Mutating a nanobody against a hydrogenase maturation protease

The target is a hydrogenase maturation protease from Alphaproteobacteria, possibly a single domain of the full protein. The site is a helical surface bordered by loops, mixing glycines and hydrophobic side chains with charged ones.

Target sequence: MSISGPKAAPSSPPRILVLGYGNPGRQDDGLGPAAAAGINGLGWPNITAYDNYQLNIEDALDVAEHDIVWFVDSAKAGPSPYDVRDLSAAPSIEFTSHIMRPEAILAIARQYYGKSPQAFLLAIRGYQFEFVEELTTGAVENLRVALSMLTAKIRALCQPAAQ

Starting nanobody: QVQLQESGGGLVQAGGSLRLSCAVSGITNSDYFLYWYRQAPGKQRELVAIITPRGVTIYADSAKGRFTISRDNTKNTVYLQMDNLKPEDTAVYYCNAEYEGDHYWGQGTQVTVSS

The predicted pose of the binder on its target:
């Protein structure tokens, strides 16, 4: 048995998508978009971060083009400051829902683009959801902690260029 | 050694303005988050504003249309412009930098808003 020569090719950092969704006009429902803006504010080349009011079928193409995907949303209940869970593609694609869920986007990426990136849901705890465009102080504190956590995970995977 | 020094606090009448500065030393680039916090007597410290390395800003509702965070990377200084000040804005204001996962704090600057 011969040992193959060393694999000399440098590995690229993973391509990471951060997709924040929610309505900034409904106070803490703007946490997803705010998180995407915060990650965009890192300025790292292997990260794509954008926001939408809601998830759309077209997002599956972007999802399929990345190695790791973070969906970021607000949570009306549950743990503070945030909760993280692993996502799997839904078993079948359901086009009759009014609300497109991350698992459906992943199922579309798998079935139509042949891609199954590693995916997570970051649900940041919010407290008020009135017709106001500002985040509550508590939501901003939770957002800060969530951004710190997500930045640390991305840094561990994607070493920034030396400056 | 990373060090933060706040300045620009003082006494101001309601409706007035102040600009706080946070001078950052010991970080030679702009690759840090900066946070402004405030703490009123007898209250918990609360986050007021965030600015990212590339200048994206995020505000708490208490800062709502009256405060503006900004950064000047040539001076390695972050500012908090506070307009239309109210007595409830009276607090010690602290800057906090998050750099490479660690947090660094200034000693604070007093803002007092008289009615």
């Amino acid at each position: 048995m011969s040992i193959s020569g060393p694999k000399a090719a440098p590995s690229s950092p993973p391509r990471i998508l951060v997709l924040g969704y929610g309505n900034p006009g409904r106070q803490d429902d703007g946490l997803g978009p705010a998180a995407a803006a915060g990650i965009n504010g890192l300025g790292w080349p292997n990260i794509t971060a954008y926001d939408n009011y809601q998830l759309n079928i077209e997002d599956a193409l972007d999802v399929a083009e990345h190695d790791i995907v973070w969906f970021v949303d607000s949570a009306k209940a549950g743990p503070s400051p945030y909760d993280v869970r692993d996502l799997s593609a839904a078993p079948s694609i359901e086009f009759t829902s009014h609300i497109m869920r991350p698992e459906a986007i992943l199922a579309i990426a798998r079935q139509y683009y042949g891609k199954s990136p590693q995916a997570f849901l970051l649900a940041i705890r919010g407290y008020q959801f009135e017709f106001v465009e500002e985040l509550t102080t508590g939501a901003v504190e939770n957002l800060r902690v969530a951004l710190s956590m997500l930045t640390a995970k991305i840094r561990a995977l994607c070493q920034p260029a030396a400056q | 050694q990373v060090q933060l020094q706040e300045s620009g606090g003082g006494l101001v009448q309601a409706g007035g303005s102040l600009r706080l500065s946070c001078a950052v030393s010991g970080i030679t680039n702009s690759d840090y988050f900066l946070y402004w916090y405030r703490q009123a007597p007898g209250k918990q410290r609360e986050l007021v504003a965030i600015i990212t390395p590339r200048g994206v800003t995020i505000y708490a509702d208490s800062a709502k249309g009256r405060f503006t965070i900004s950064r000047d990377n040539t001076k390695n200084t972050v500012y908090l412009q506070m307009d239309n000040l109210k007595p409830e804005d009276t607090a010690v204001y602290y800057c906090n930098a998050e750099y490479e996962g660690d947090h660094y704090w200034g000693q604070g600057t007093q803002v007092t808003v008289s009615s």

None of these binders has been made or assayed; all structures and binding effects are computed. Numbering is sequential along each chain, not by an antibody scheme. Each step mutates one binder residue in the baseline, the best design so far.

Step 1. Glu100, in the binder's CDR3, grazes the target's Arg155. What does Glu100Leu do to binding?

Prediction: A large loss, with no reliable binding pose. Leucine removes a negative charge near the arginine, so electrostatic attraction may matter more than the light contact suggests.

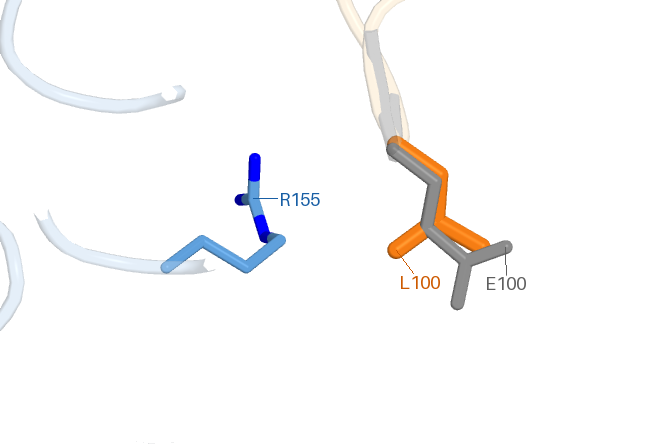
Glu100Leu beside Arg155, with the old side chain gray, the new one orange and target residues blue. These views use one predicted model apiece and draw its polar contacts as dashes; the description keeps to bonds found in a majority of the models.

Step 2. Tyr59 in CDR2 lightly brushes the target's Leu135 and Val140. How does Tyr59Ile fare?

Prediction: It is strongly disfavored by the calculation, and placement on the target becomes uncertain. Such faint contacts do not explain the result; the ring may support the nanobody's own structure.

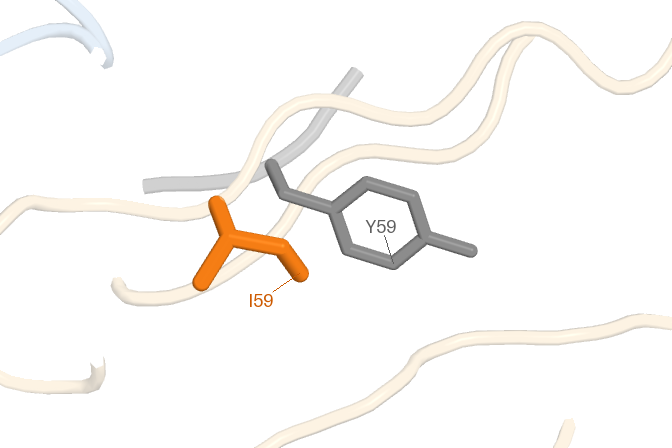
Tyr59Ile, with no target residue close enough to be drawn.

Step 3. Tyr35 in CDR1 lies against the target's Arg144. What follows from Tyr35Lys?

Prediction: Predicted binding is much weaker, with no dependable pose. An aromatic ring can make a cation–π interaction with arginine, whereas lysine probably brings repulsion.

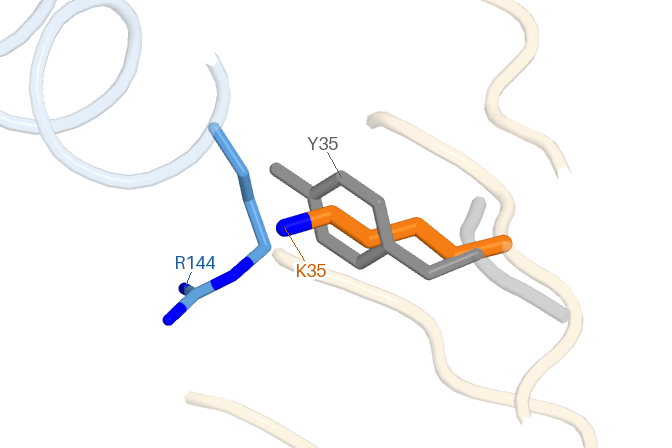
Tyr35Lys and the target's Arg144.

Step 4. Phe33 in CDR1 contacts the target's Leu42 and Thr151. What is the effect of adding a hydroxyl through Phe33Tyr?

Prediction: A loss. The nanobody adopts a different pose, in which Tyr33 meets the target's Ile57, Glu58 and His98 and hydrogen-bonds to Glu58. The hydroxyl may fit poorly beside Leu42, and a new hydrogen bond elsewhere does not guarantee a better complex.

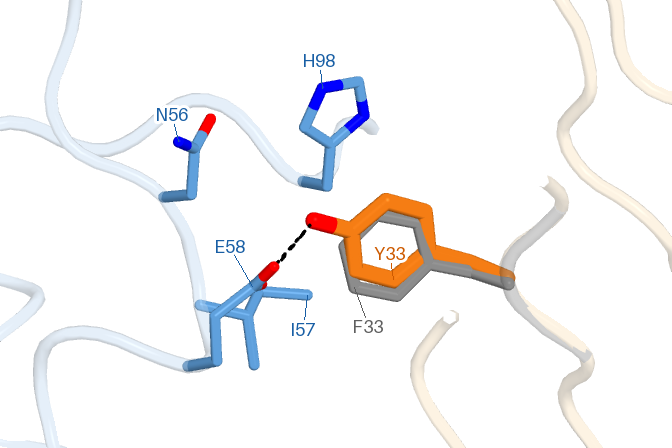
Phe33Tyr with the target's Asn56, Ile57, Glu58 and His98.

Step 5. Pro53 in CDR2 only skims the target's Gly41. How does Pro53His compare with the baseline?

Prediction: It is predicted to be highly deleterious, leaving the pose unresolved. Proline restricts the backbone, and may hold this loop in the shape its neighbors need to reach the target.

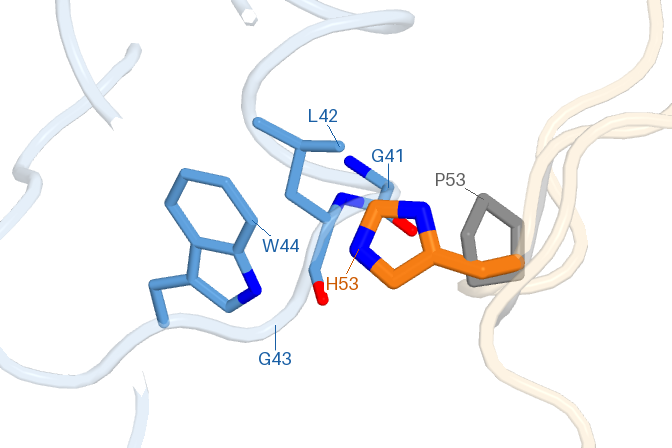
Pro53His near the target's Gly41, Leu42, Gly43 and Trp44.

Step 6. Asp31 in CDR1 makes marginal contact with the target's Trp44. What happens with Asp31His?

Prediction: The variant is predicted to bind far more weakly and has no credible pose. The original contact explains little, though losing a negative charge near the target's Arg155 could contribute.

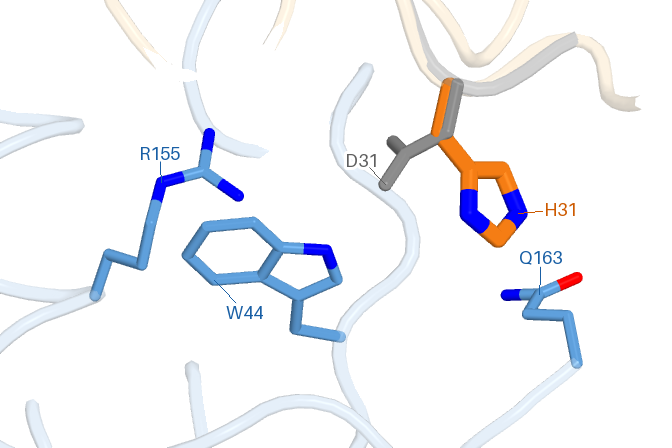
Asp31His with the target's Trp44, Arg155 and Gln163.

Step 7. Tyr35Ser puts a small hydroxyl-bearing side chain in place of the ring against the target's Arg144. Which way does binding move?

Prediction: The calculation strongly disfavors it and finds no trustworthy arrangement. Serine adds no charge, so repulsion cannot be the whole story at this position; the broad ring itself seems to matter.

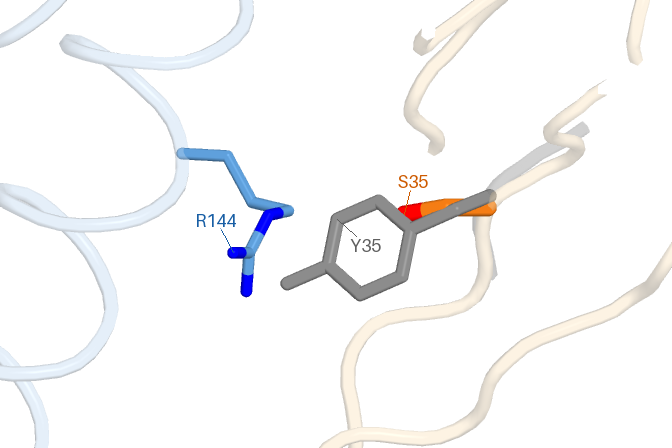
Tyr35Ser next to the target's Arg144.

Step 8. Thr52 in CDR2 rests against the target's Gly38 and Gly41 and hydrogen-bonds to the Gly41 backbone. What does Thr52Ile change?

Prediction: Predicted binding is far weaker, and no pose is convincing. Isoleucine keeps the branched shape but is larger and lacks the hydroxyl, so it probably forfeits the hydrogen bond and crowds the helix.

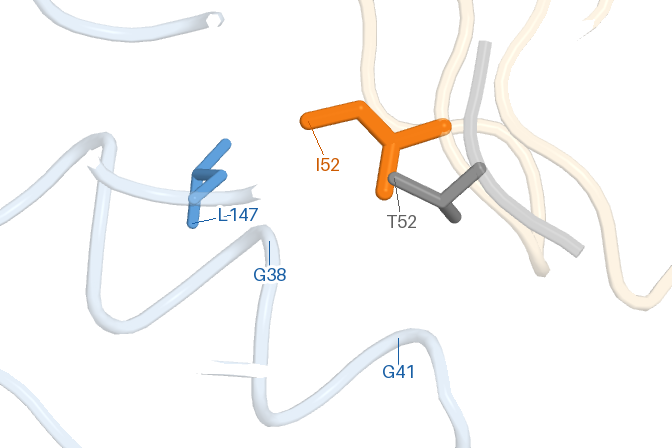
Thr52Ile facing the target's Gly38, Gly41 and Leu147.

Step 9. Ile50 in CDR2 nestles against the target's Val140 and Arg144. What is expected of Ile50Ser?

Prediction: A large loss, with the binder's position in doubt. Serine is probably too short and polar to cover the valine and the hydrocarbon stem of the arginine.

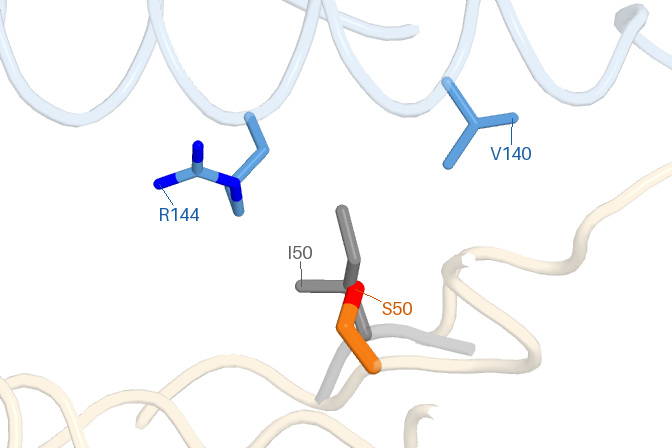
Ile50Ser beside the target's Val140 and Arg144.

Step 10. Val56 in CDR2 touches the target's Ala37 and Gly41. How does the longer side chain of Val56Leu perform?

Prediction: It is predicted to bind much more weakly, without a settled pose. Alanine and glycine let a partner approach the helix closely, and valine's compact shape may suit that spacing better than leucine's.

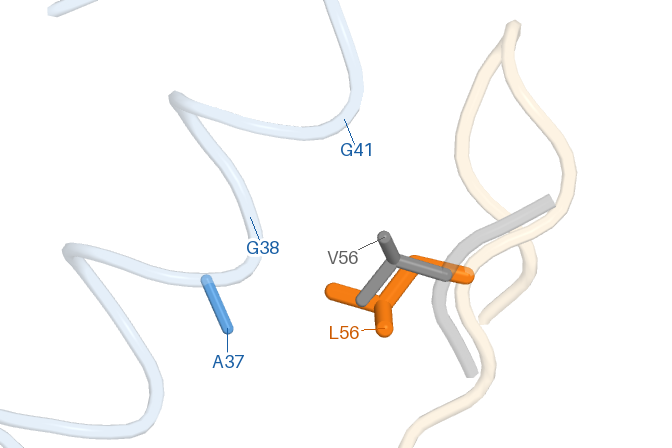
Val56Leu against the target's Ala37, Gly38 and Gly41.

Step 11. Ile58 in CDR2 leans on the target's Leu143. What results from Ile58His?

Prediction: The mutation is heavily disfavored by the calculation, which yields no reliable complex. The surrounding target surface is largely hydrophobic and probably offers a polar imidazole little compensation for shedding water.

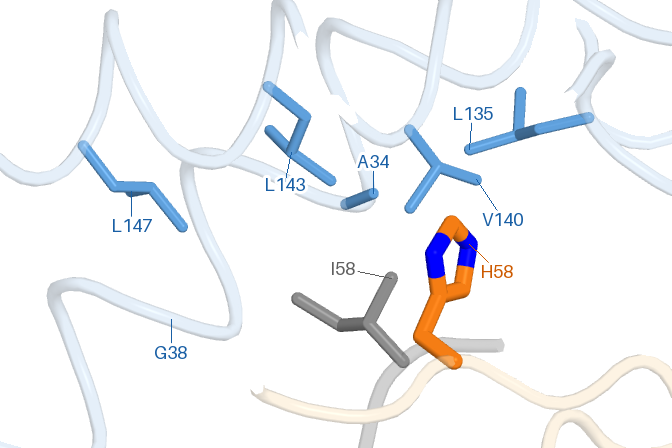
Ile58His among the target's Ala34, Leu135, Val140, Leu143 and Leu147.

Step 12. Tyr35Pro exchanges the aromatic partner of the target's Arg144 for an aliphatic ring. What is the outcome?

Prediction: It is predicted to be severely deleterious, and no pose can be trusted. Like lysine and serine, proline lacks an aromatic face for the arginine, and it may also disrupt the binder's β-strand.

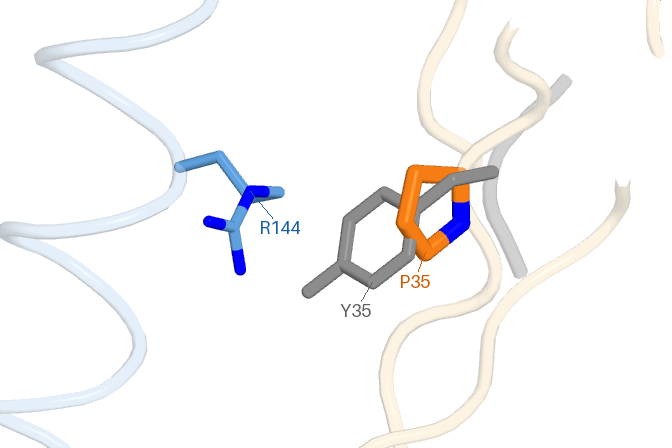
Tyr35Pro opposite the target's Arg144.

Step 13. Arg54 in CDR2 contacts the target's Gly41, Leu42 and Gly43, with a backbone-to-backbone hydrogen bond to Gly41. How does Arg54Lys affect binding?

Prediction: A gain, and this variant becomes the baseline. Lys54 keeps the backbone hydrogen bond and the contacts with Gly41 and Gly43, but no longer lies against Leu42. The contacts alone do not explain the gain; a slimmer side chain of the same charge may sit more easily at the end of the helix.

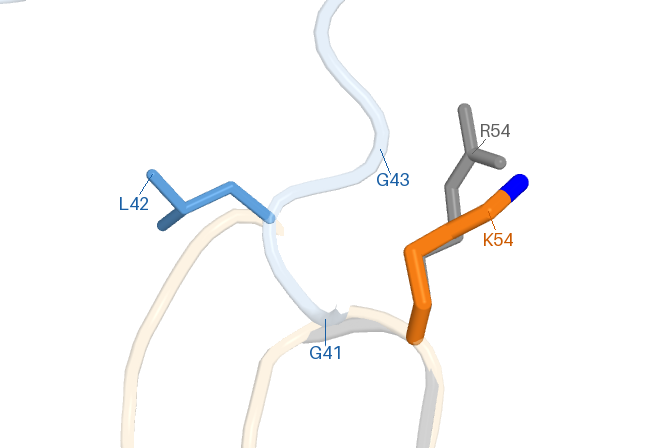
Arg54Lys alongside the target's Gly41, Leu42 and Gly43.

Step 14. In the baseline carrying Lys54, Phe33 contacts the target's Leu42. What does Phe33Leu bring?

Prediction: Predicted binding is stronger, so Leu33 is carried forward with Lys54. It keeps the Leu42 contact, and the binder's framework Glu46 regains a contact with the target's Thr137 that the starting design had. Together with the tyrosine result, this suggests that a smaller nonpolar side chain lets the nanobody seat better.

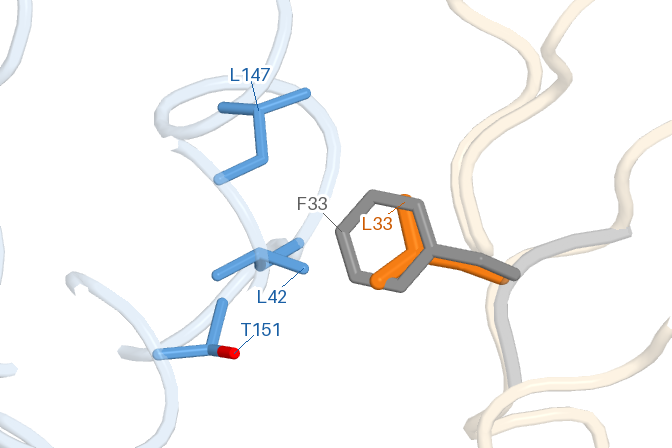
Phe33Leu near the target's Leu42, Leu147 and Thr151.

Step 15. Thr52 still touches the target's Gly38 and Gly41 and hydrogen-bonds to the latter's backbone. How does Thr52Tyr, with its hydroxyl on a ring, compare?

Prediction: A large loss, without a believable pose. The hydroxyl probably lies too far out to make the same bond. Both this and the isoleucine result suggest room for only a small polar side chain.

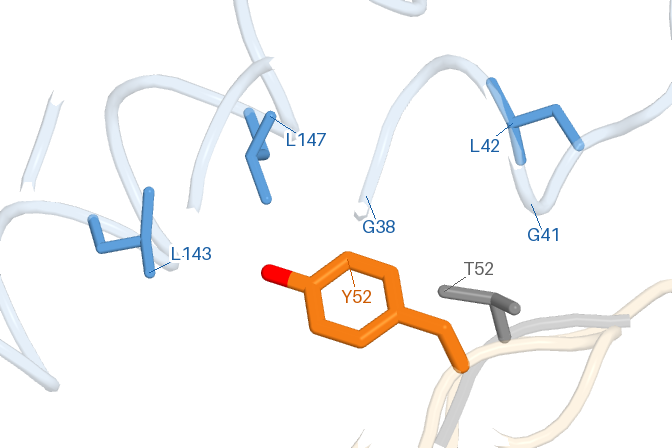
Thr52Tyr with the target's Gly38, Gly41, Leu42, Leu143 and Leu147.

Step 16. Pro53 now rests against the target's Leu42. What happens with Pro53Thr?

Prediction: The calculation strongly disfavors it and cannot place the binder with confidence. Threonine is near proline in size yet shares histidine's fate, which points to loop rigidity or nonpolar character more than bulk.

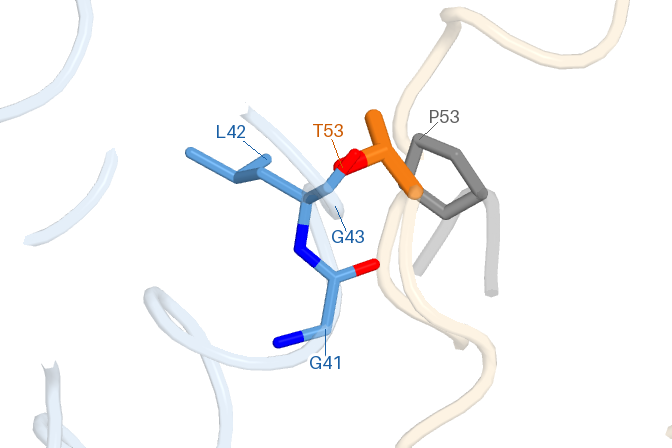
Pro53Thr beside the target's Gly41, Leu42 and Gly43.

Step 17. Val56 remains against the target's Ala37 and Gly41. What does Val56Pro do?

Prediction: The variant is predicted to bind far more weakly. Pro56 still touches Gly41 but loses Ala37, and its ring may distort the backbone. Since leucine also loses, valine's particular shape seems to count beyond its hydrophobicity.

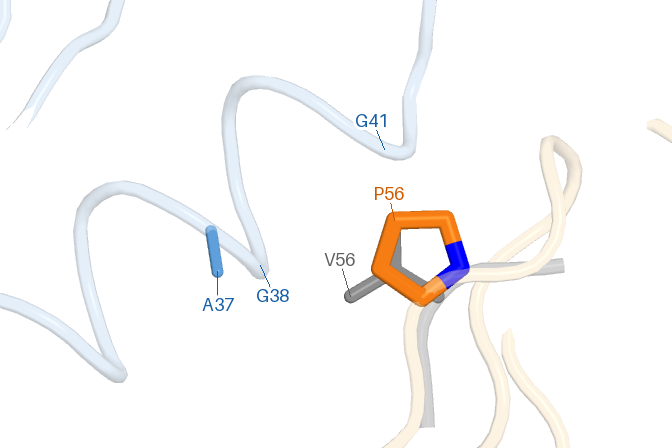
Val56Pro by the target's Ala37, Gly38 and Gly41.

The best design overall combines Arg54Lys and Phe33Leu. It is predicted to bind much more tightly than the starting nanobody, with a confidently modelled interface.

Final sequence: QVQLQESGGGLVQAGGSLRLSCAVSGITNSDYLLYWYRQAPGKQRELVAIITPKGVTIYADSAKGRFTISRDNTKNTVYLQMDNLKPEDTAVYYCNAEYEGDHYWGQGTQVTVSS

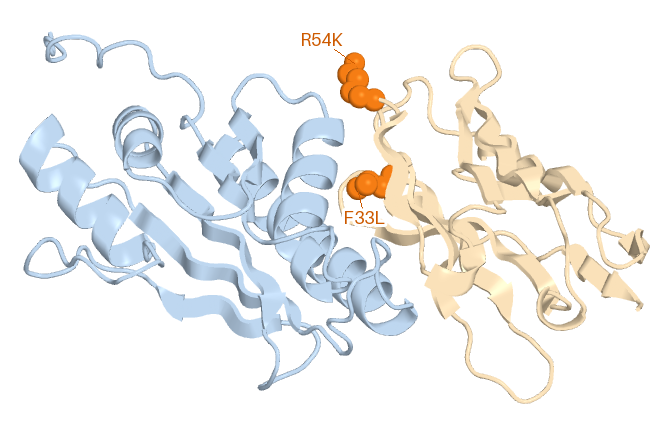
The final complex, with the target pale blue, the binder pale orange and the mutated side chains as orange spheres.

For the target's helix running from Ala37 to Leu42, the predictions favor a close, compact fit: binder Thr52 hydrogen-bonding to the Gly41 backbone, Val56 against Ala37, and nonpolar Pro53 and Leu33 against Leu42. At binder position 54, lysine is preferred to arginine, with the backbone bond to Gly41 preserved.

On the neighboring helix, they favor aromatic Tyr35 against the target's Arg144, and hydrophobic Ile50 and Ile58 covering its Val140 and Leu143. Other modelled contacts were never varied, so their preferences remain open. These include hydrogen bonds from binder Tyr37 to target Glu141 and Arg144, from binder Asp61 to target Leu135 and Thr137, and from binder Glu98 to target Ser148.

The predictions argue against added bulk at binder positions 33, 52 and 56, polar replacements at 50, 53 and 58, loss of the aromatic ring at 35, and proline at 56. They also favor keeping the binder's Asp31, Tyr59 and Glu100, since light contact with this target does not mean a residue is free to change.